# Fitting an antibody to a lysine-rich helical surface

How do you grip a surface built largely from lysines? Their tips are charged and mobile, while their stems are greasy. This site, on a DUF493 domain-containing protein from Sulfurimonas sp., mixes them with leucines and acidic residues, so a binder must balance packing against polar pairing.

The target sequence: MDAQVKSEEKYAKLSIAYEGKKESELVCSTVDKIIAKYDIQPLTYTCNISDTKNVMVIEYQDDADRVVGDIFEEIIKTLDIPICD

The starting antibody Fv: VH: DVQLQESGPSLVKPSQTLSLTCSVTGDSVTSGVWSWIRKFPGNRLEYMGFVNRKGKAYYNPSLKSRISITRDTSKNQYYLDLNSVTTEDTATYYCANFDLEYWGQGTLVTVSA VL: DIVLTQSPATLSVTPGNSVSLSCRASQSVYHLLHWYQQKSHESPRLLIKYAKDLQSGIPSRFSGSGSGTDFTLSINSVETEDFGMYFCQQALNTTSTFGGGTKLEIK

This is the structural model for those sequences.
């Protein structure tokens, strides 16, 4: 399971690459729970790379709340994903 | 220092609504996420639900038709309402933050005719 | 529903001995399992987050291990202040569930 963050002045995106039904359940449950805490609704969508490989994308297109970094950091930490460059 | 304290009646009759208040000090109710938990006789814990930073509540599905969690930002309080109680709702009720790091002292509510 | 089964229900121990408490989940909760202690007439106290992360102020004689469905709380050299109830909690779901508890009592 890997993740990438893209951040610009009025745009932030977290992409989570995962595989299989178990990882899909963990990722969906974690994202839903953390978004429920902060109640700042992103645009969320999933890209199917193959039959078993997926990328969930979580996008915020406004800079209305600086807690977006906290949301992404909590998701990454909860999923126990190592930080990548 | 965040402190939580439950208040409300200790005795409620069956079919009535159980209503409890949690008073929050040392933090704003609007800056946190706040939960209700209960402990039944026999030491079983049940997570009841929470109210988030924007005042939206999320409930344990087993309670969804009977439970309401709300808040009053001017009083720095949040509330539990549990409708149509039975003797099986007799428990010690706790308020706590979302991560369950800070708990109130608990209040015993007995449901009895 | 995710069911957490704690065993044993009661564990009698002489202070100074070490113990292990079990928590088993009906389906994988990954590493999203937390441990709590509740002494008589007190509120629950968070001991361990994410299966193994010892919380600030908790003695180092406490440790957690496991992942998936099988988890263990270990207490090395039990002290008299350790007696009470111990609960596990799964944090996978938006509203979580608790185990039935293990009572740790003096032998």
């Amino acid at each position: 399971m890997d993740a990438q963050v893209k951040s610009e002045e009025k745009y932030a995106k977290l992409s989570i690459a995962y595989e299989g039904k178990k990882e899909s359940e963990l990722v969906c449950s974690t994202v839903d729970k953390i978004i429920a805490k902060y109640d700042i609704q992103p645009l969320t969508y999933t890209c199917n790379i193959s039959d078993t490989k997926n990328v969930m994308v979580i996008e915020y297109q406004d800079d209305a709340d600086r807690v977006v970094g906290d949301i992404f950091e909590e998701i990454i930490k909860t999923l126990d994903i190592p930080i990548c460059d | 220092d965040v402190q939580l304290q439950e208040s409300g009646p200790s005795l409620v009759k069956p079919s009535q609504t159980l209503s409890l208040t949690c008073s929050v000090t040392g933090d704003s109710v609007t800056s946190g996420v706040w939960s209700w938990i209960r402990k039944f006789p026999g030491n079983r814990l049940e997570y009841m639900g929470f109210v988030n930073r924007k005042g939206k509540a999320y409930y344990n599905p087993s309670l969804k038709s009977r439970i309401s969690i709300t808040r009053d930002t001017s009083k720095n309080q949040y509330y539990l309402d549990l409708n149509s109680v039975t003797t099986e709702d007799t428990a010690t009720y706790y308020c706590a933050n979302f991560d369950l790091e800070y708990w109130g002292q608990g209040t015993l509510v007995t449901v009895s005719a | 529903d995710i069911v957490l089964t704690q065993s044993p229900a009661t564990l009698s121990v002489t202070p100074g001995n070490s113990v292990s408490l079990s928590c088993r989940a009906s389906q994988s909760v990954y590493h999203l399992l937390h441990w709590y202690q509740q002494k008589s007439h007190e509120s629950p106290r968070l001991l361990i987050k994410y299966a193994k992360d010892l919380q600030s102020g908790i003695p180092s004689r406490f440790s957690g291990s496991g992942s998936g469905t099988d988890f263990t709380l270990s207490i090395n050299s039990v002290e008299t202040e350790d007696f009470g109830m111990y609960f596990c909690q799964q944090a996978l779901n938006t509203t979580s569930t608790f185990g039935g508890g293990t009572k740790l009592e003096i032998k």

All structures and outcomes here are model predictions, and experiments might disagree. H: and L: mark the antibody's heavy and light chains, each numbered sequentially; unprefixed residues belong to the target. Each mutant is built on and compared with the incumbent, the best design so far.

## Around Lys33 and Ala36

What's the likely effect of H:Y58D + L:T94A? Likely a large loss in binding. In the incumbent, H:Tyr58 in CDR-H2 packs against Ala36, and L:Thr94 in CDR-L3 grazes Lys33. Both substitutions remove packing surface, but the mutant cannot be placed reliably, and neither can be singled out.

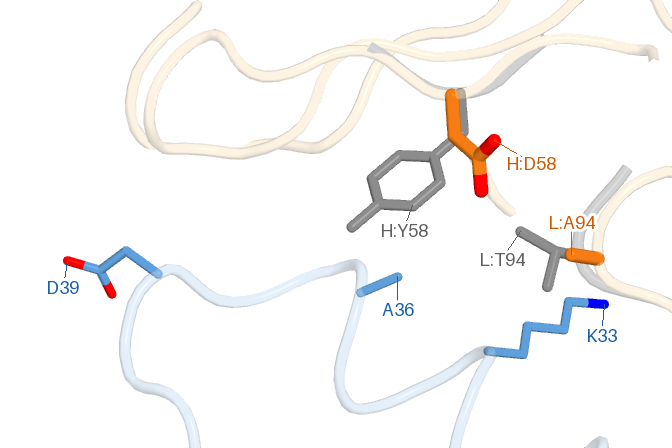
H:Y58D + L:T94A near Lys33, Ala36 and Asp39, with old side chains gray, new ones orange and target residues blue. Only one of the repeated predictions is pictured each time, with dashes for its possible hydrogen bonds; only those that persist from model to model count as bonds in the text.

Does H:N52K + L:Y30D make a better or a worse binder? A far worse one is predicted, with no trustworthy binding geometry. H:Asn52 normally hydrogen-bonds to the Ala36 backbone and rests against Lys37 and Asp39, while L:Tyr30 in CDR-L1 covers Lys22 and Leu26. Charges may suit neither close fit.

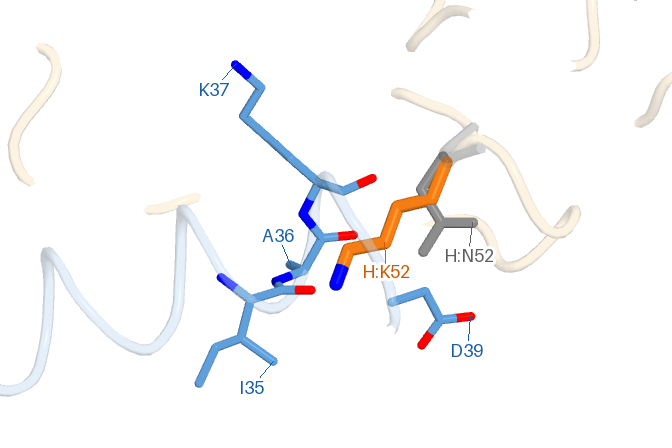
H:N52K laid onto the incumbent's pose, beside Ala36, Lys37 and Asp39.

Would you expect L:T94I to destabilise the complex? No, it is likely stabilised. Isoleucine packs against Lys33 where threonine only brushed it, plausibly because a hydrocarbon side chain suits the lysine's stem. Although L:Leu32 slips off Thr78, this mutant becomes the incumbent.

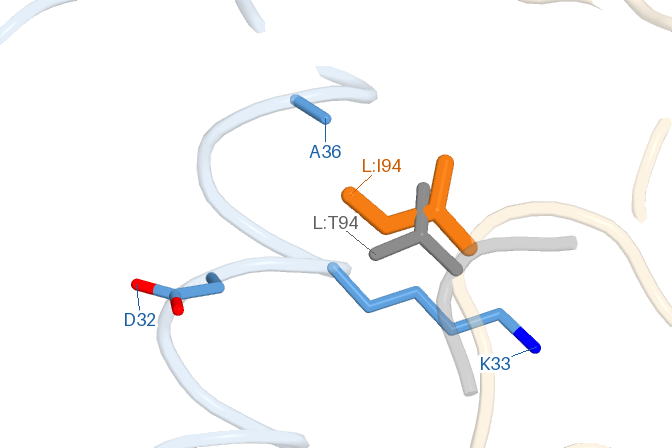
L:T94I beside Asp32, Lys33 and Ala36.

What should H:N52Y + L:I94T do to binding? Weaken it greatly, the prediction says, leaving no dependable pose. Restoring L:Thr94 makes this simply the starting design with H:Tyr52, which implicates the tyrosine. Its ring probably cannot fit where asparagine reaches the Ala36 backbone.

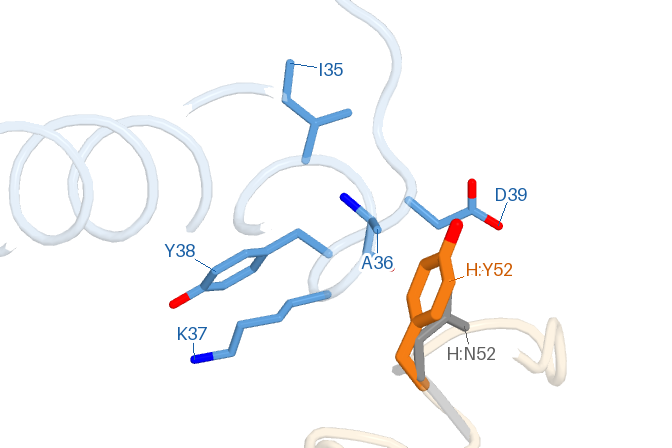
H:N52Y laid onto the incumbent's pose, near Ala36, Lys37, Tyr38 and Asp39.

## The Lys33–Lys37 pair

Is the binder better or worse with H:F98V + L:S96E? Predicted to be worse. H:Phe98 in CDR-H3 spans Lys33 and Lys37, whereas valine reaches only Lys37. L:Glu96 forms a salt bridge with Lys33, which serine scarcely touched, and H:Asp99 gains one with Lys37. The ion pairs apparently fail to repay the lost packing.

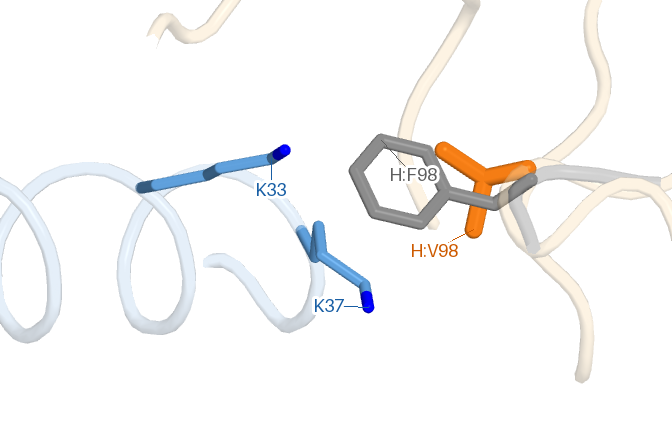
H:F98V beside Lys33 and Lys37.

Would H:V33A + L:N93R destabilise the complex? No, it is likely stabilised, and both substitutions carry forward. In CDR-H1, alanine gives up most of valine's contact with Lys37, while L:Arg93 keeps asparagine's backbone hydrogen bond to Lys33. Elsewhere, H:Phe50 meets Ala36, H:Arg53 meets Val67 and H:Asp99 pairs with Lys37. The smaller residue may let its neighbours settle closer, though credit cannot be divided.

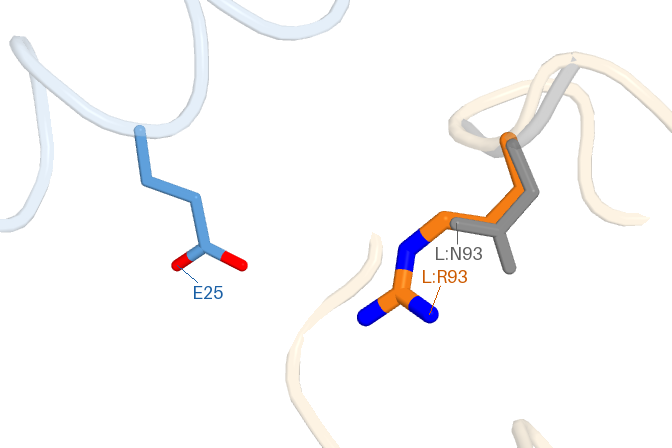
L:N93R shown with Glu25.

## The light-chain edge and the CDR-H3 centre

What's the likely effect of L:H31Y + L:R93Q? Likely a loss in binding. L:His31 in CDR-L1 hydrogen-bonds to the Thr78 backbone and packs against Leu79 and Asp80. Tyrosine keeps that bond, adds another to the Leu79 backbone and reaches Leu26, but leaves Asp80; L:Leu32 also loses Thr78. L:Gln93 preserves the backbone bond to Lys33. These contacts offer no clear explanation.

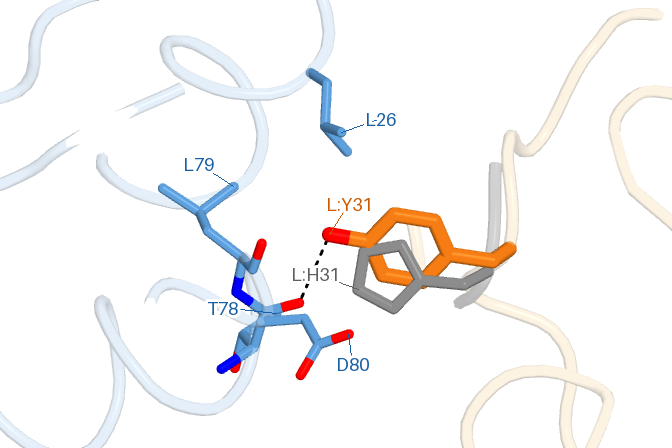
L:H31Y among Leu26, Thr78, Leu79 and Asp80.

Does H:F98L improve or worsen the binder? It is predicted to worsen it. Like valine, leucine holds Lys37 but loses Lys33, and the H:Phe50–Ala36 and H:Arg53–Val67 contacts disappear too. This lone substitution suggests that hydrophobicity is insufficient: covering both lysines seems to take a broad ring.

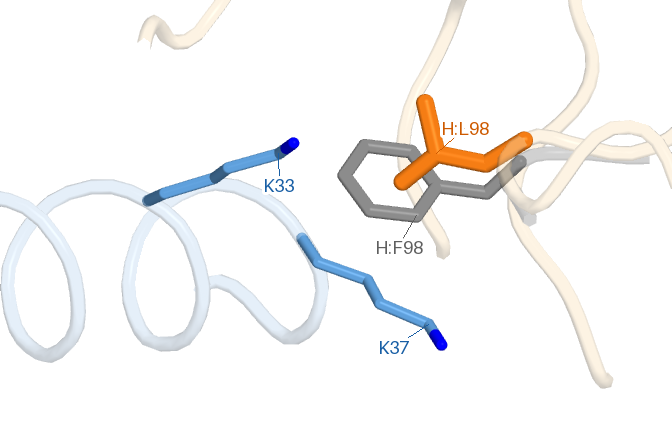
H:F98L beside Lys33 and Lys37.

Would you expect L:H31K + L:L32I to destabilise the complex? Yes, that is the likely result. L:Lys31 makes a salt bridge with Asp80 but abandons histidine's contacts with the Thr78 backbone and Leu79. L:Leu32 packed against Leu26 and Thr78, while isoleucine only skims Thr78. An exposed ion pair may be a poor trade for that fit.

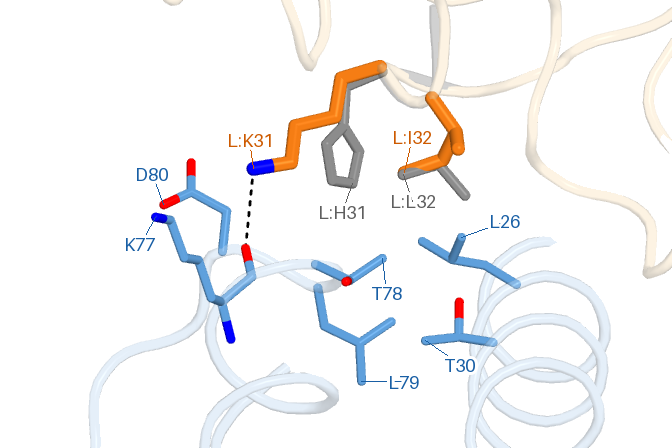
L:H31K + L:L32I near Leu26, Thr78, Leu79 and Asp80.

## The flanks at Tyr38 and Leu26

How is H:R53L + L:Y30F likely to affect binding? A gain is expected, and this mutant takes over as incumbent. H:Leu53 in CDR-H2 keeps arginine's backbone-to-backbone bond with Lys37 and its contact with Tyr38, trading Val67 for packing against Lys37. L:Phe30 still covers Lys22, Glu25 and Leu26, without tyrosine's hydrogen bonds to the first two. The H:Asp99–Lys37 salt bridge also goes. Nonpolar packing may matter more here, though either substitution could be responsible.

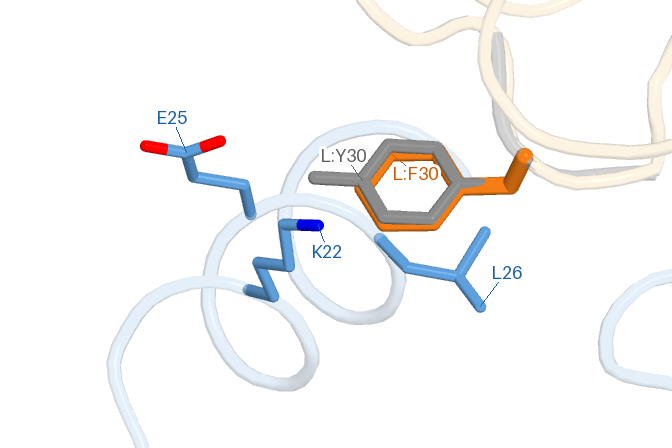
L:Y30F against Lys22, Glu25 and Leu26.

## Along the central helix

Is H:Y58L + H:F98Q a change for better or worse? For worse, according to the prediction. With both rings gone, H:Leu58 hardly reaches Ala36, and H:Gln98 only brushes Lys33 and Lys37. L:Arg93 loses its backbone bond to Lys33. H:Ala33 now packs against Lys37 and the H:Asp99 salt bridge returns, apparently without compensating.

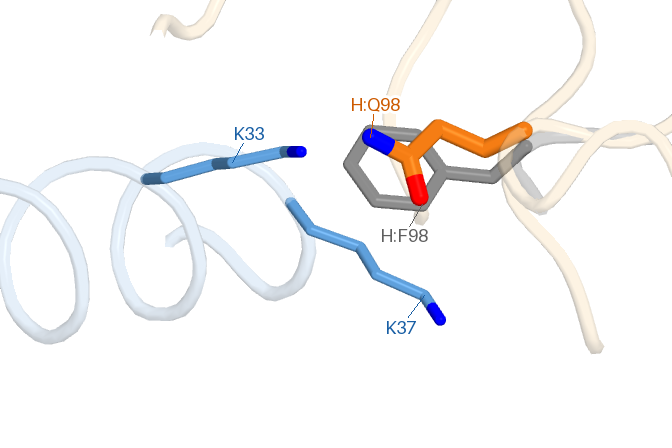
H:F98Q beside Lys33 and Lys37.

Would L:L32S + L:L92D destabilise the complex? Yes, probably severely, and no credible pose emerges. In the incumbent, L:Leu32 lies against Leu26 and Thr78, and L:Leu92 in CDR-L3 against Ser29. Making both polar presumably dismantles the light chain's hydrophobic footing.

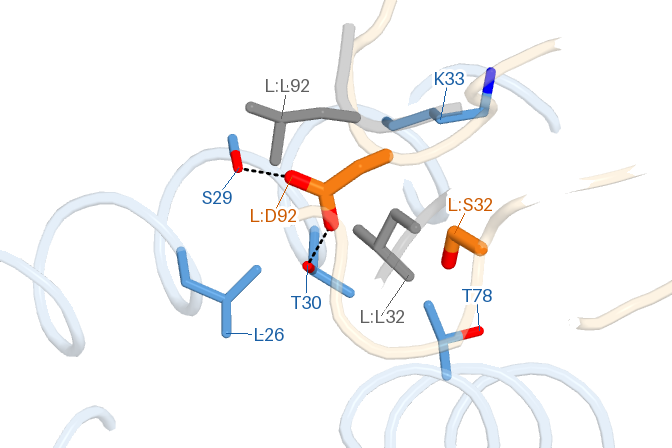
L:L32S + L:L92D near Leu26, Ser29, Lys33 and Thr78.

What's the likely effect of H:A33I? Likely a large loss in binding. Isoleucine packs against Lys37, which alanine barely reaches, but H:Phe50 loses Ala36 and H:Leu53 loses Lys37. Valine was accommodated in the starting design, so isoleucine may exceed the available room and push its neighbours away.

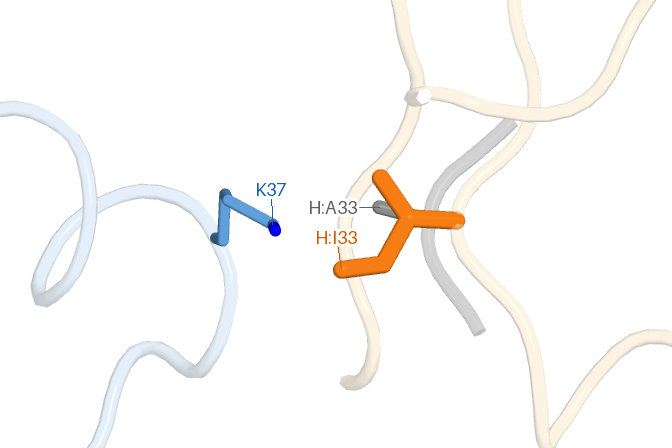
H:A33I beside Lys37.

## The Asp39 loop and the periphery

Does H:K54R + L:A91E give a better or a worse binder? A worse one is predicted. H:Arg54 in CDR-H2 packs against Asp39 and Ile40 just as lysine does. L:Glu91 in CDR-L3 retains alanine's backbone bond to Lys33 and adds packing, but no salt bridge. Burying an unpaired charge could be costly, though the contacts do not settle the cause.

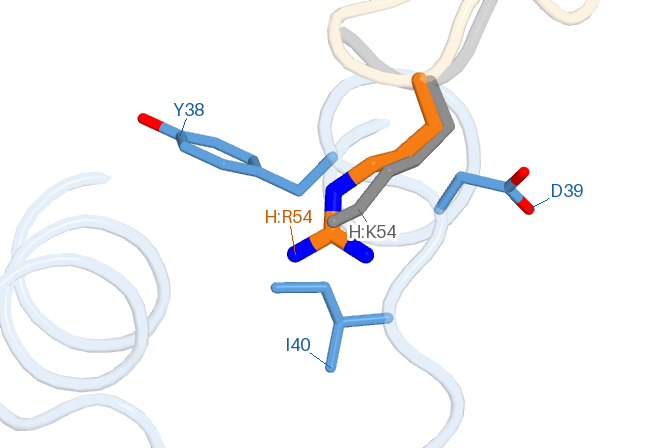
H:K54R beside Tyr38, Asp39 and Ile40.

Would you expect H:E101D to destabilise the complex? No, stability likely stays about the same. Neither acid at this CDR-H3 position makes a lasting target contact, so shortening it probably matters little. The incumbent stays.

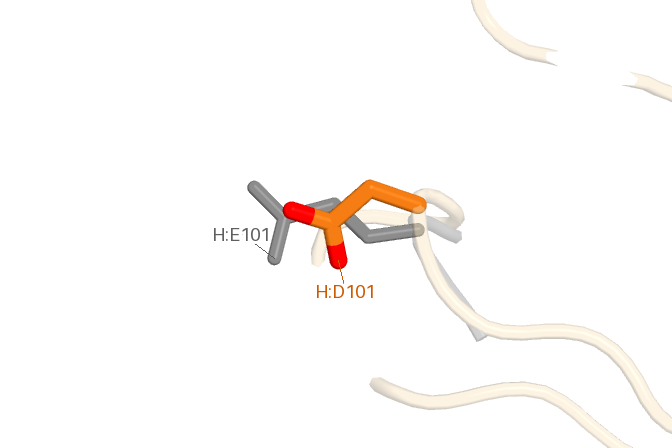
H:E101D, with no target residue close enough to draw.

## What this surface wants

The best design carries H:V33A + H:R53L + L:Y30F + L:N93R + L:T94I. It has a confidently modelled interface and is predicted to bind far better than the start.

Its sequence: VH: DVQLQESGPSLVKPSQTLSLTCSVTGDSVTSGAWSWIRKFPGNRLEYMGFVNLKGKAYYNPSLKSRISITRDTSKNQYYLDLNSVTTEDTATYYCANFDLEYWGQGTLVTVSA VL: DIVLTQSPATLSVTPGNSVSLSCRASQSVFHLLHWYQQKSHESPRLLIKYAKDLQSGIPSRFSGSGSGTDFTLSINSVETEDFGMYFCQQALRITSTFGGGTKLEIK

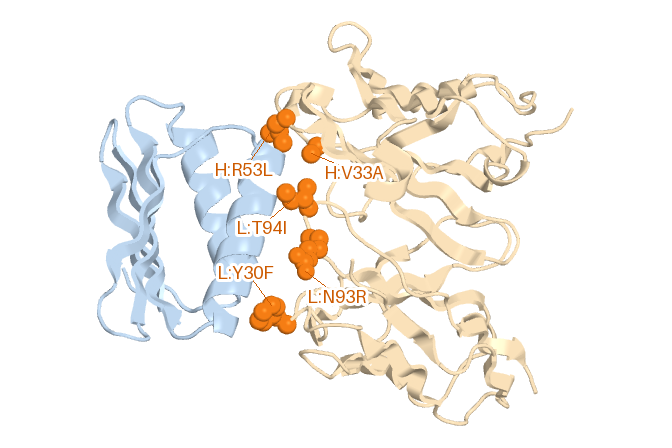
The final complex, with the target pale blue, the binder pale orange and side chains that differ from the start as orange spheres.

The predictions favor treating Lys33 and Lys37 as packing surfaces, with aromatic H:Phe98 across both, hydrophobic L:Ile94 against Lys33 and a small residue at H:33. Around Ala36, they favor compact, hydrogen-bonding H:Asn52, supported by the rings of H:Phe50 and H:Tyr58.

On the flanks, where the evidence comes from paired substitutions, they favor nonpolar H:Leu53, L:Phe30, L:Leu32 and L:Leu92, with L:His31 bonding to the Thr78 backbone. L:Ala91 and L:Arg93 hold Lys33 through their own backbones.

Avoid bulk at H:33 and H:52, losing the ring at H:98, and trading close packing for charge. Salt bridges are no dependable guide to predicted binding here: several mutants gain one and still fall behind.